# Side-chain swaps in a minibinder for a Mab-21-like protein

The target is the Mab-21-like HhH/H2TH-like domain-containing protein from Neognathae.

Target sequence: MIKRIDLGYFPRGCSPWDRFMVLVAVPPEGPVENLWLESFYRAEVSRLKELDAADSGARQLCLRILNGACKRQPRLHKLGGSPVTHLILHLSDTTSDWAQESLADRFQQVLEELVASLEKGVLPCYFNPKINLFSGLLEEEIDEMGFVLYRAITEPEVLLK

Starting binder sequence: MLTDRDWRRLLDLIIRIYEVIESGGLRTPRGRREYNRLRRELNEAADEAHRHQREEERRRRRQ

All structures and binding outcomes here are computed predictions, and none has been measured in an experiment.

## 1. Y18W and R39Y

Binder Y18 lies against target I65, G68, R72 and L160 and hydrogen-bonds to the A69 and L159 backbone, while binder R39 bonds to the backbone of target L160. What do Y18W and R39Y do?

Predicted affinity is lower, so the starting design remains the incumbent. W18 touches only target G68 and K71, and Y39 just grazes K161. The larger ring may not fit where tyrosine sits, though either swap could be responsible.

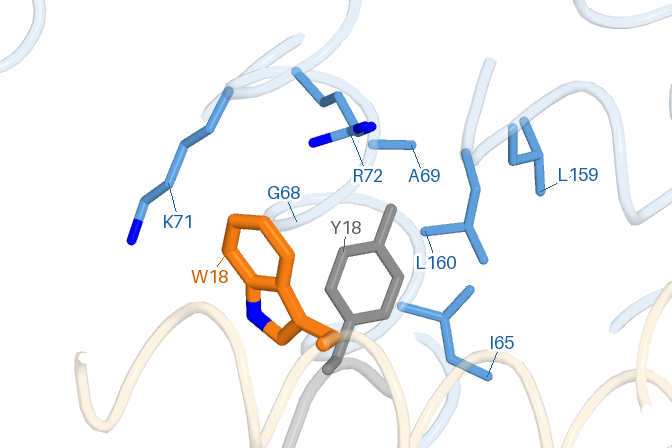
Y18W near target I65, G68 and R72, with the old side chain gray, the new one orange and target residues blue. Only one of the repeated predictions is pictured each time, with dashes for its possible hydrogen bonds; a bond that most other predictions lack is treated as absent in the text.

## 2. W7L, L10S, I14Y and E22W

On the binder's first helix, W7 nestles among target A104, F107, Q108, I153 and P156. L10 touches target P156, I14 meets I65, P156 and L160, and E22 brushes R64. How do W7L, L10S, I14Y and E22W fare together?

The variant is a far poorer predicted binder, and the model cannot place it reliably. Shrinking two hydrophobic side chains beside target P156 is one plausible cause.

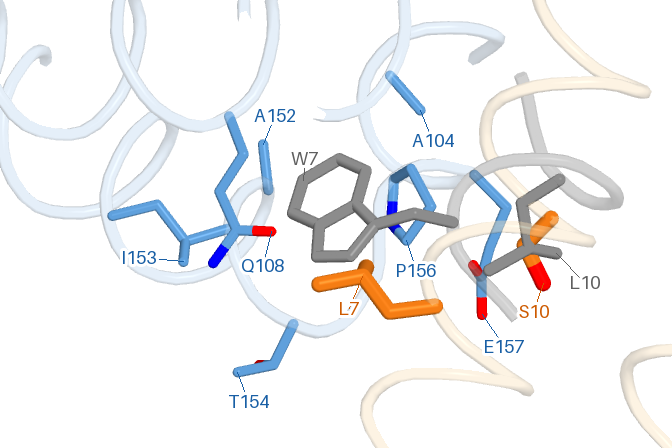
W7L and L10S beside target A104, Q108, I153 and P156.

## 3. L2N and L11Y

Binder L2, in the opening loop, rests on target T154 and P156, and L11, in the first helix, on target L103 and F107. What follows from L2N and L11Y?

Expect a weaker binder. N2 makes no lasting contact. Y11 adds target I65, A104 and P156, but binder W7 loses its packing against A104, F107 and Q108, suggesting that tyrosine crowds its neighbour one turn away.

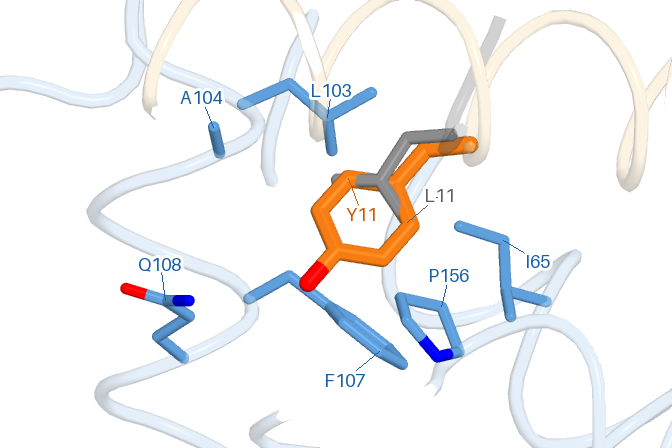
L11Y among target I65, L103, A104 and F107.

## 4. L2V and Y18I

Suppose branched side chains replace binder L2, beside target T154 and P156, and Y18, across I65, G68, R72 and L160. Where do L2V and Y18I lead?

Predicted affinity is much lower. V2 keeps only target T154, while I18 keeps I65 and L160 but loses G68, R72 and the backbone hydrogen bonds. Glycine leaves the target helix exposed, and a flat ring probably covers that spot better.

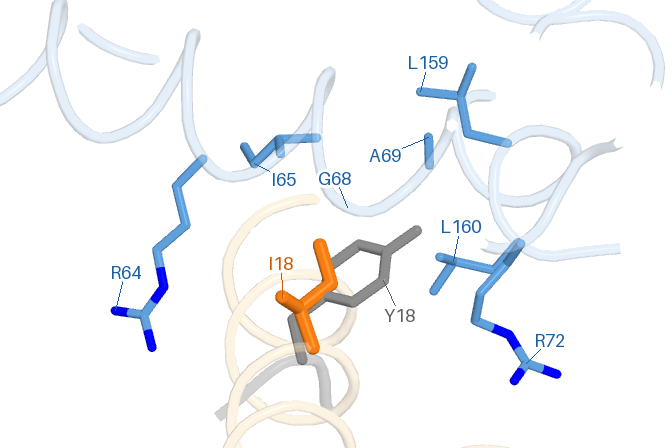
Y18I near target I65, G68, R72 and L160.

## 5. W7N, Y18L, L42R and H50N

On the binder's second helix, L42 touches target E157, and H50 touches E155 and hydrogen-bonds to E157. What if L42R and H50N accompany W7N and Y18L, which replace the rings facing target F107 and G68?

By the model, this variant is far less likely to bind, and no dependable arrangement emerges. Losing both rings likely removes too much packing, although their share cannot be separated.

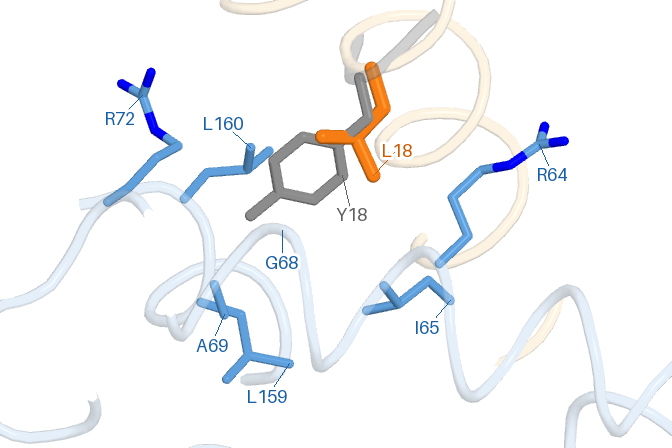
Y18L near target I65, G68 and R72, with the variant laid onto the earlier design's pose.

## 6. L11G and I17V

Binder L11 contacts target L103 and F107, and I17, further along the same helix, contacts target L160. What is the effect of trimming them with L11G and I17V?

The result is a much poorer predicted binder whose position is uncertain. Glycine offers the hydrophobic patch no side chain and tends to loosen helices, making it the likelier cause.

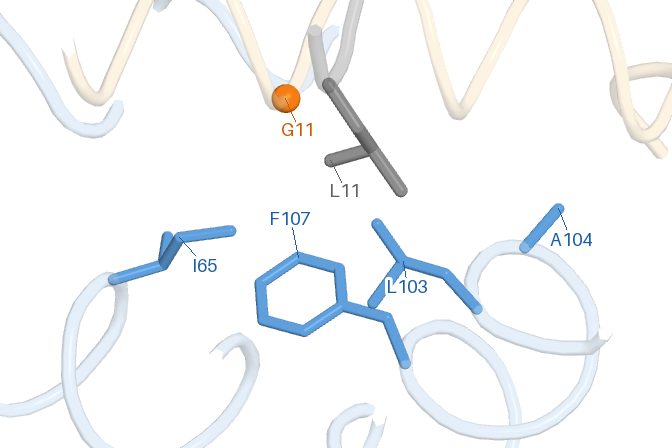
L11G facing target I65, L103, A104 and F107.

## 7. R8N and Y18F

Two first-helix residues hydrogen-bond to the target backbone: R8 at E101, and Y18 at A69 and L159. How does the binder respond to R8N and Y18F?

Predicted affinity is higher, and this variant becomes the incumbent. Those bonds are gone and N8 only skims target A104, but F18 covers I65, G68, A69, R72 and L160. The ring appears to matter more than its hydroxyl, though neither swap can take sole credit.

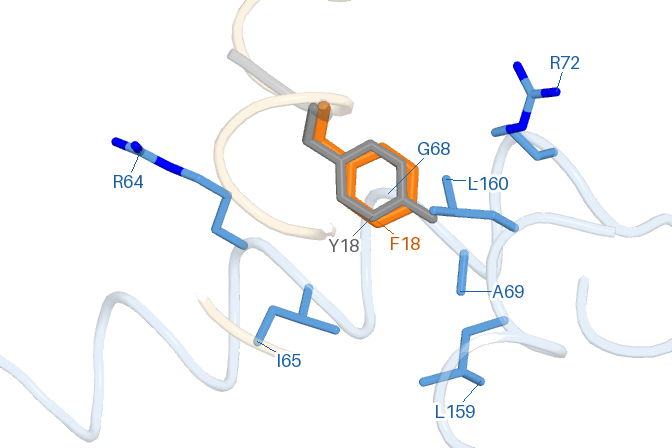
Y18F against target I65, G68, A69, R72 and L160.

## 8. W7F, I14M, I17Y and H50T

Binder W7 fills the site around target F107 and hydrogen-bonds to Q108. Binder I14 and I17 share target L160, and H50 bonds to E157. What comes of W7F, I14M, I17Y and H50T?

This is expected to be a far weaker binder than the incumbent. It has no trustworthy placement, so contacts cannot explain the drop. Phenylalanine's inability to replace tryptophan's hydrogen bond may contribute.

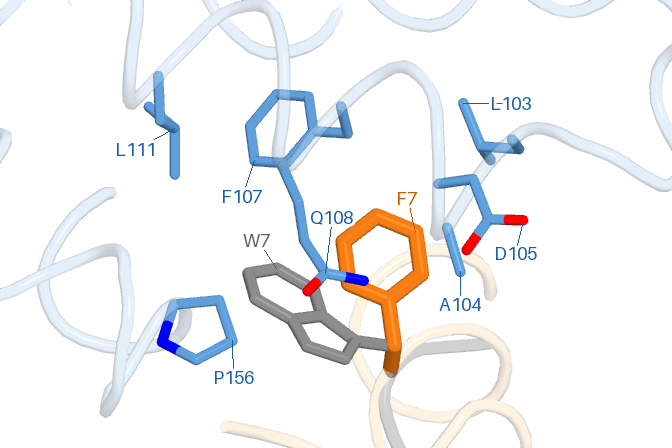
W7F near target A104, F107 and Q108, with the variant superimposed on the earlier design's pose.

## 9. L2N and L42W

In the incumbent, L2 touches target P156 and L42 touches target E157. Which way do L2N and L42W move the prediction?

They give a poorer predicted binder. W42 spreads over target P156, E157 and L160, but N2 disengages, binder I14 loses P156, and binder R39 trades its hydrogen bond to L160 for packing. Tryptophan may displace its neighbours, or the cost may lie with L2N, which also appears in variant 3.

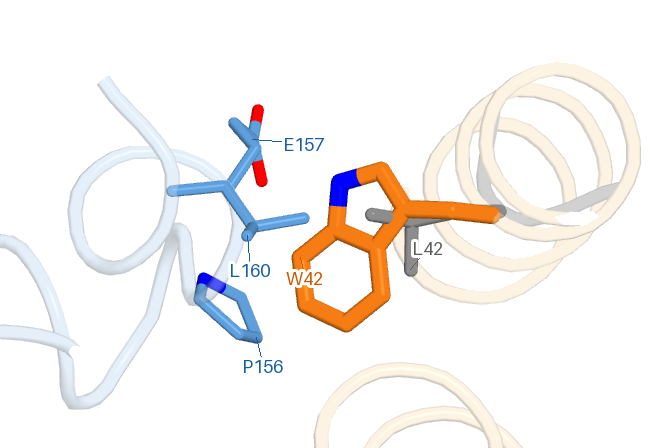
L42W beside target P156, E157 and L160.

## 10. F18Y and H50R

Binder F18 covers the patch around target G68, and H50 meets the acidic target pair E155 and E157. What should we expect from F18Y with H50R?

Predicted affinity is essentially unchanged, and the incumbent stays. Y18 regains its backbone bonds and R50 forms salt bridges with both glutamates, while binder R39 loses its bond to target L160. The swaps may each be neutral, or they may cancel.

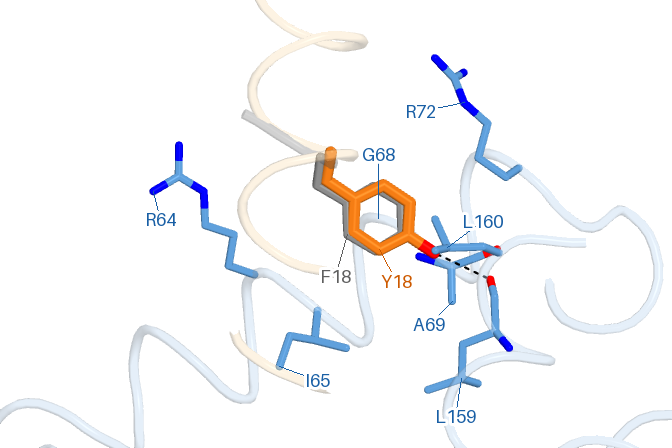
F18Y near target G68, A69, R72 and L159.

## 11. W7S and L10W

Binder W7 reaches from target A104 and F107 to P156, which binder L10 also touches. What happens when W7S and L10W move the tryptophan one turn along?

Binding becomes much less likely, by the model, which settles on no clear complex. A ring at position 10 apparently cannot stand in for one at position 7.

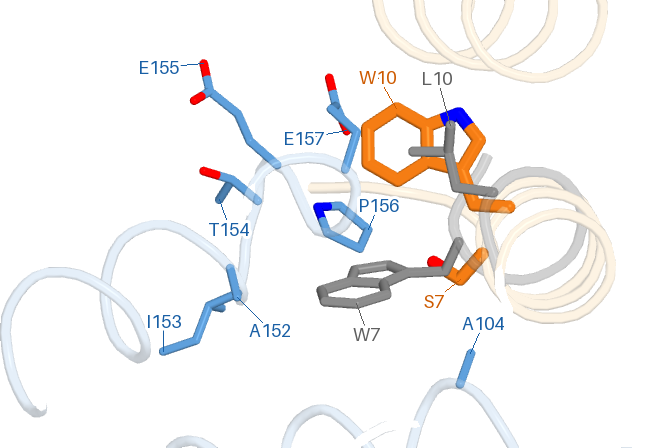
W7S and L10W near target A104, I153 and P156.

## 12. L11W and E19W

Binder L11 sits against target L103 and F107, and E19, two turns on, forms a salt bridge with target R64. How do L11W and E19W compare with the incumbent?

The pair makes a far poorer predicted binder, without a convincing docked position. Tryptophan may overfill the leucine's site, and at position 19 it cannot supply the charge for a salt bridge.

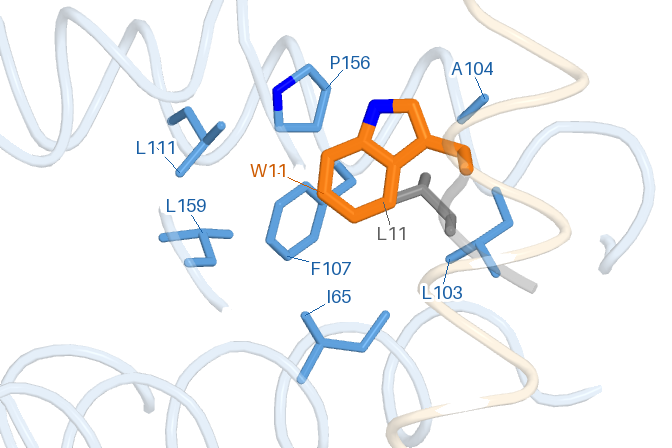
L11W among target I65, L103, F107 and L111.

## 13. W7Y and D12M

Binder W7 packs around target F107 and hydrogen-bonds to Q108, whereas D12, on the same helix, has no regular partner. What do W7Y and D12M bring?

The variant is expected to be a stronger binder and takes over as incumbent. The binder shifts, and Y7 keeps tryptophan's packing partners while bonding to the backbone of target A152. M12 lightly touches target Q100 and L103. A ring with a hydrogen-bond donor seems to suit position 7, although removing aspartate near the target's acidic E101 could also help.

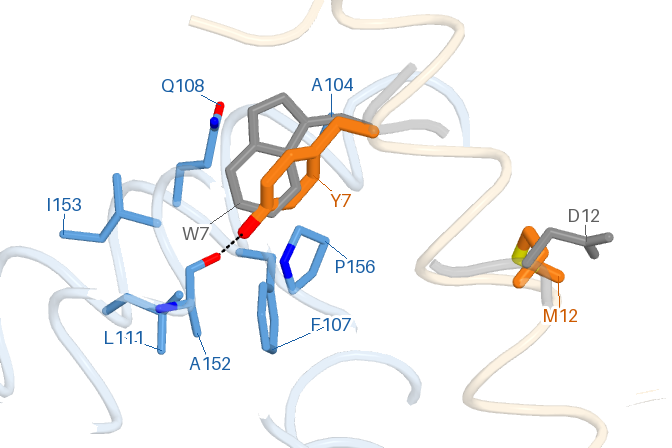
W7Y and D12M, with target F107, Q108, A152 and P156.

## 14. I17L and E22Q

Binder I17 leans on target L160, and E22 now has a salt bridge to target K71. What difference do I17L and E22Q make?

The variant is about as likely to bind, by the model, and is not kept. The binder moves again, L17 meets target A104, and Q22 has no stable partner. The salt bridge therefore looks dispensable.

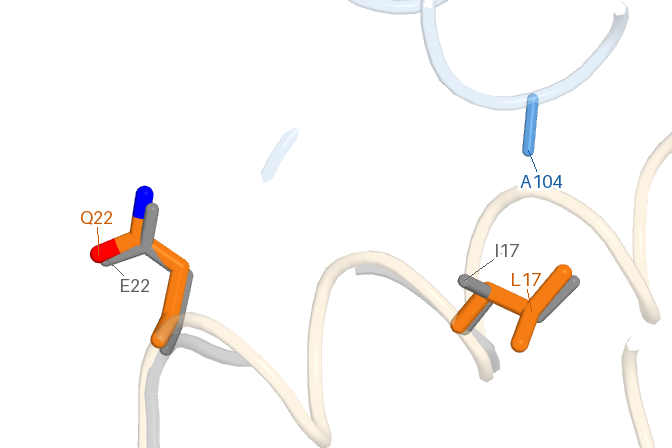
I17L and E22Q with target A104, the old binder laid onto the new pose.

## 15. I14G, I15A, V20I and H50R

In the first helix, I14 touches target P156 and L160, I15 touches L61 and I65, and V20 has no consistent contact. Binder H50 still meets target E155 and E157. What results from I14G, I15A, V20I and H50R?

This is a better predicted binder, and all four swaps carry forward. G14 scarcely reaches target L160, A15 keeps I65, I20 stays clear, and R50 bridges to both glutamates. As the binder resettles, Y7 gains a bond to the backbone of target I153 and M12 reaches L61. Smaller side chains may let the helix seat differently. The salt bridges may help too, but H50R brings no net gain in variant 10.

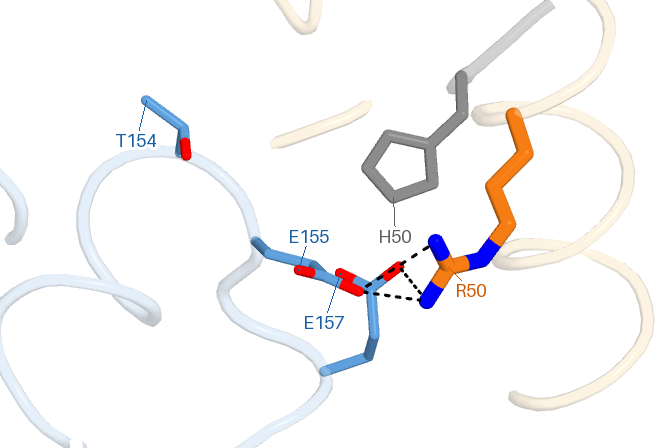
H50R beside target T154, E155 and E157.

## 16. L11K and E22R

Binder L11 now contacts target I65, L103 and F107, while E22 grazes target K71. What happens with the positive charges of L11K and E22R?

Predicted affinity is far lower, and the binder finds no reliable seat. Burying lysine in a hydrophobic patch is probably costly, and R22 may also repel target K71.

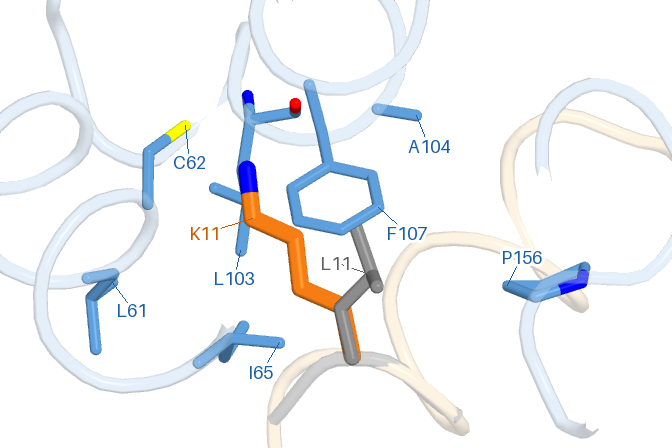
L11K near target I65, L103 and F107, with the variant overlaid on the earlier design's pose.

## 17. D4Y and F18L

Binder D4, early in the first helix, lies near the similarly charged target D105. F18 spans target I65, G68, A69, R72 and L160. How do D4Y and F18L turn out?

The variant is less likely to bind, by the model, so the incumbent stands. Y4 contacts target A104 and D105 and bonds to the E101 backbone, but L18 retains only I65 and G68. Losing the ring probably outweighs any relief from charge repulsion.

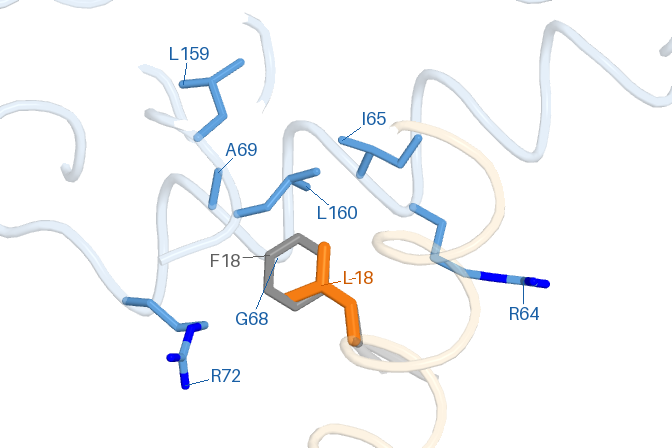
F18L near target I65, G68, A69, R72 and L160.

## What the target wants

Variant 15 is the best overall and a far better predicted binder than the start, with a confidently modelled interface. It carries W7Y, R8N, D12M, I14G, I15A, Y18F, V20I and H50R.

Final sequence: MLTDRDYNRLLMLGARIFEIIESGGLRTPRGRREYNRLRRELNEAADEARRHQREEERRRRRQ

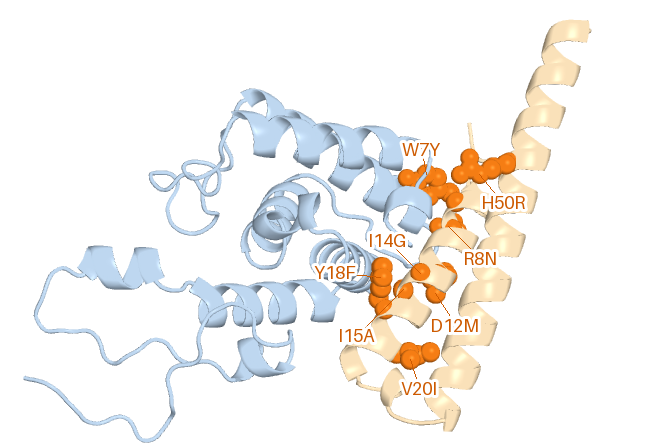
The whole final complex, with the target pale blue, the binder pale orange and side chains that differ from the start as orange spheres.

The predictions favor three anchors on the binder's first helix, an inference since no swap appears alone. Position 7 suits an aromatic hydrogen-bond donor, tyrosine or tryptophan, between target F107, I153 and P156. Position 11 suits a medium hydrophobic side chain, leucine, against target I65, L103 and F107. Position 18 suits phenylalanine or tyrosine over target G68.

Around these anchors, the best design pairs binder E19 with target R64 and binder R50 with target E155 and E157. It also keeps leucine at position 2, has methionine at 12, and accepts small residues at 14 and 15.

The predictions argue against removing either anchor ring, placing tryptophan at 18, or putting glycine, lysine or a bulky aromatic at 11. Extra contacts from a larger side chain deserve caution whenever its neighbours lose theirs.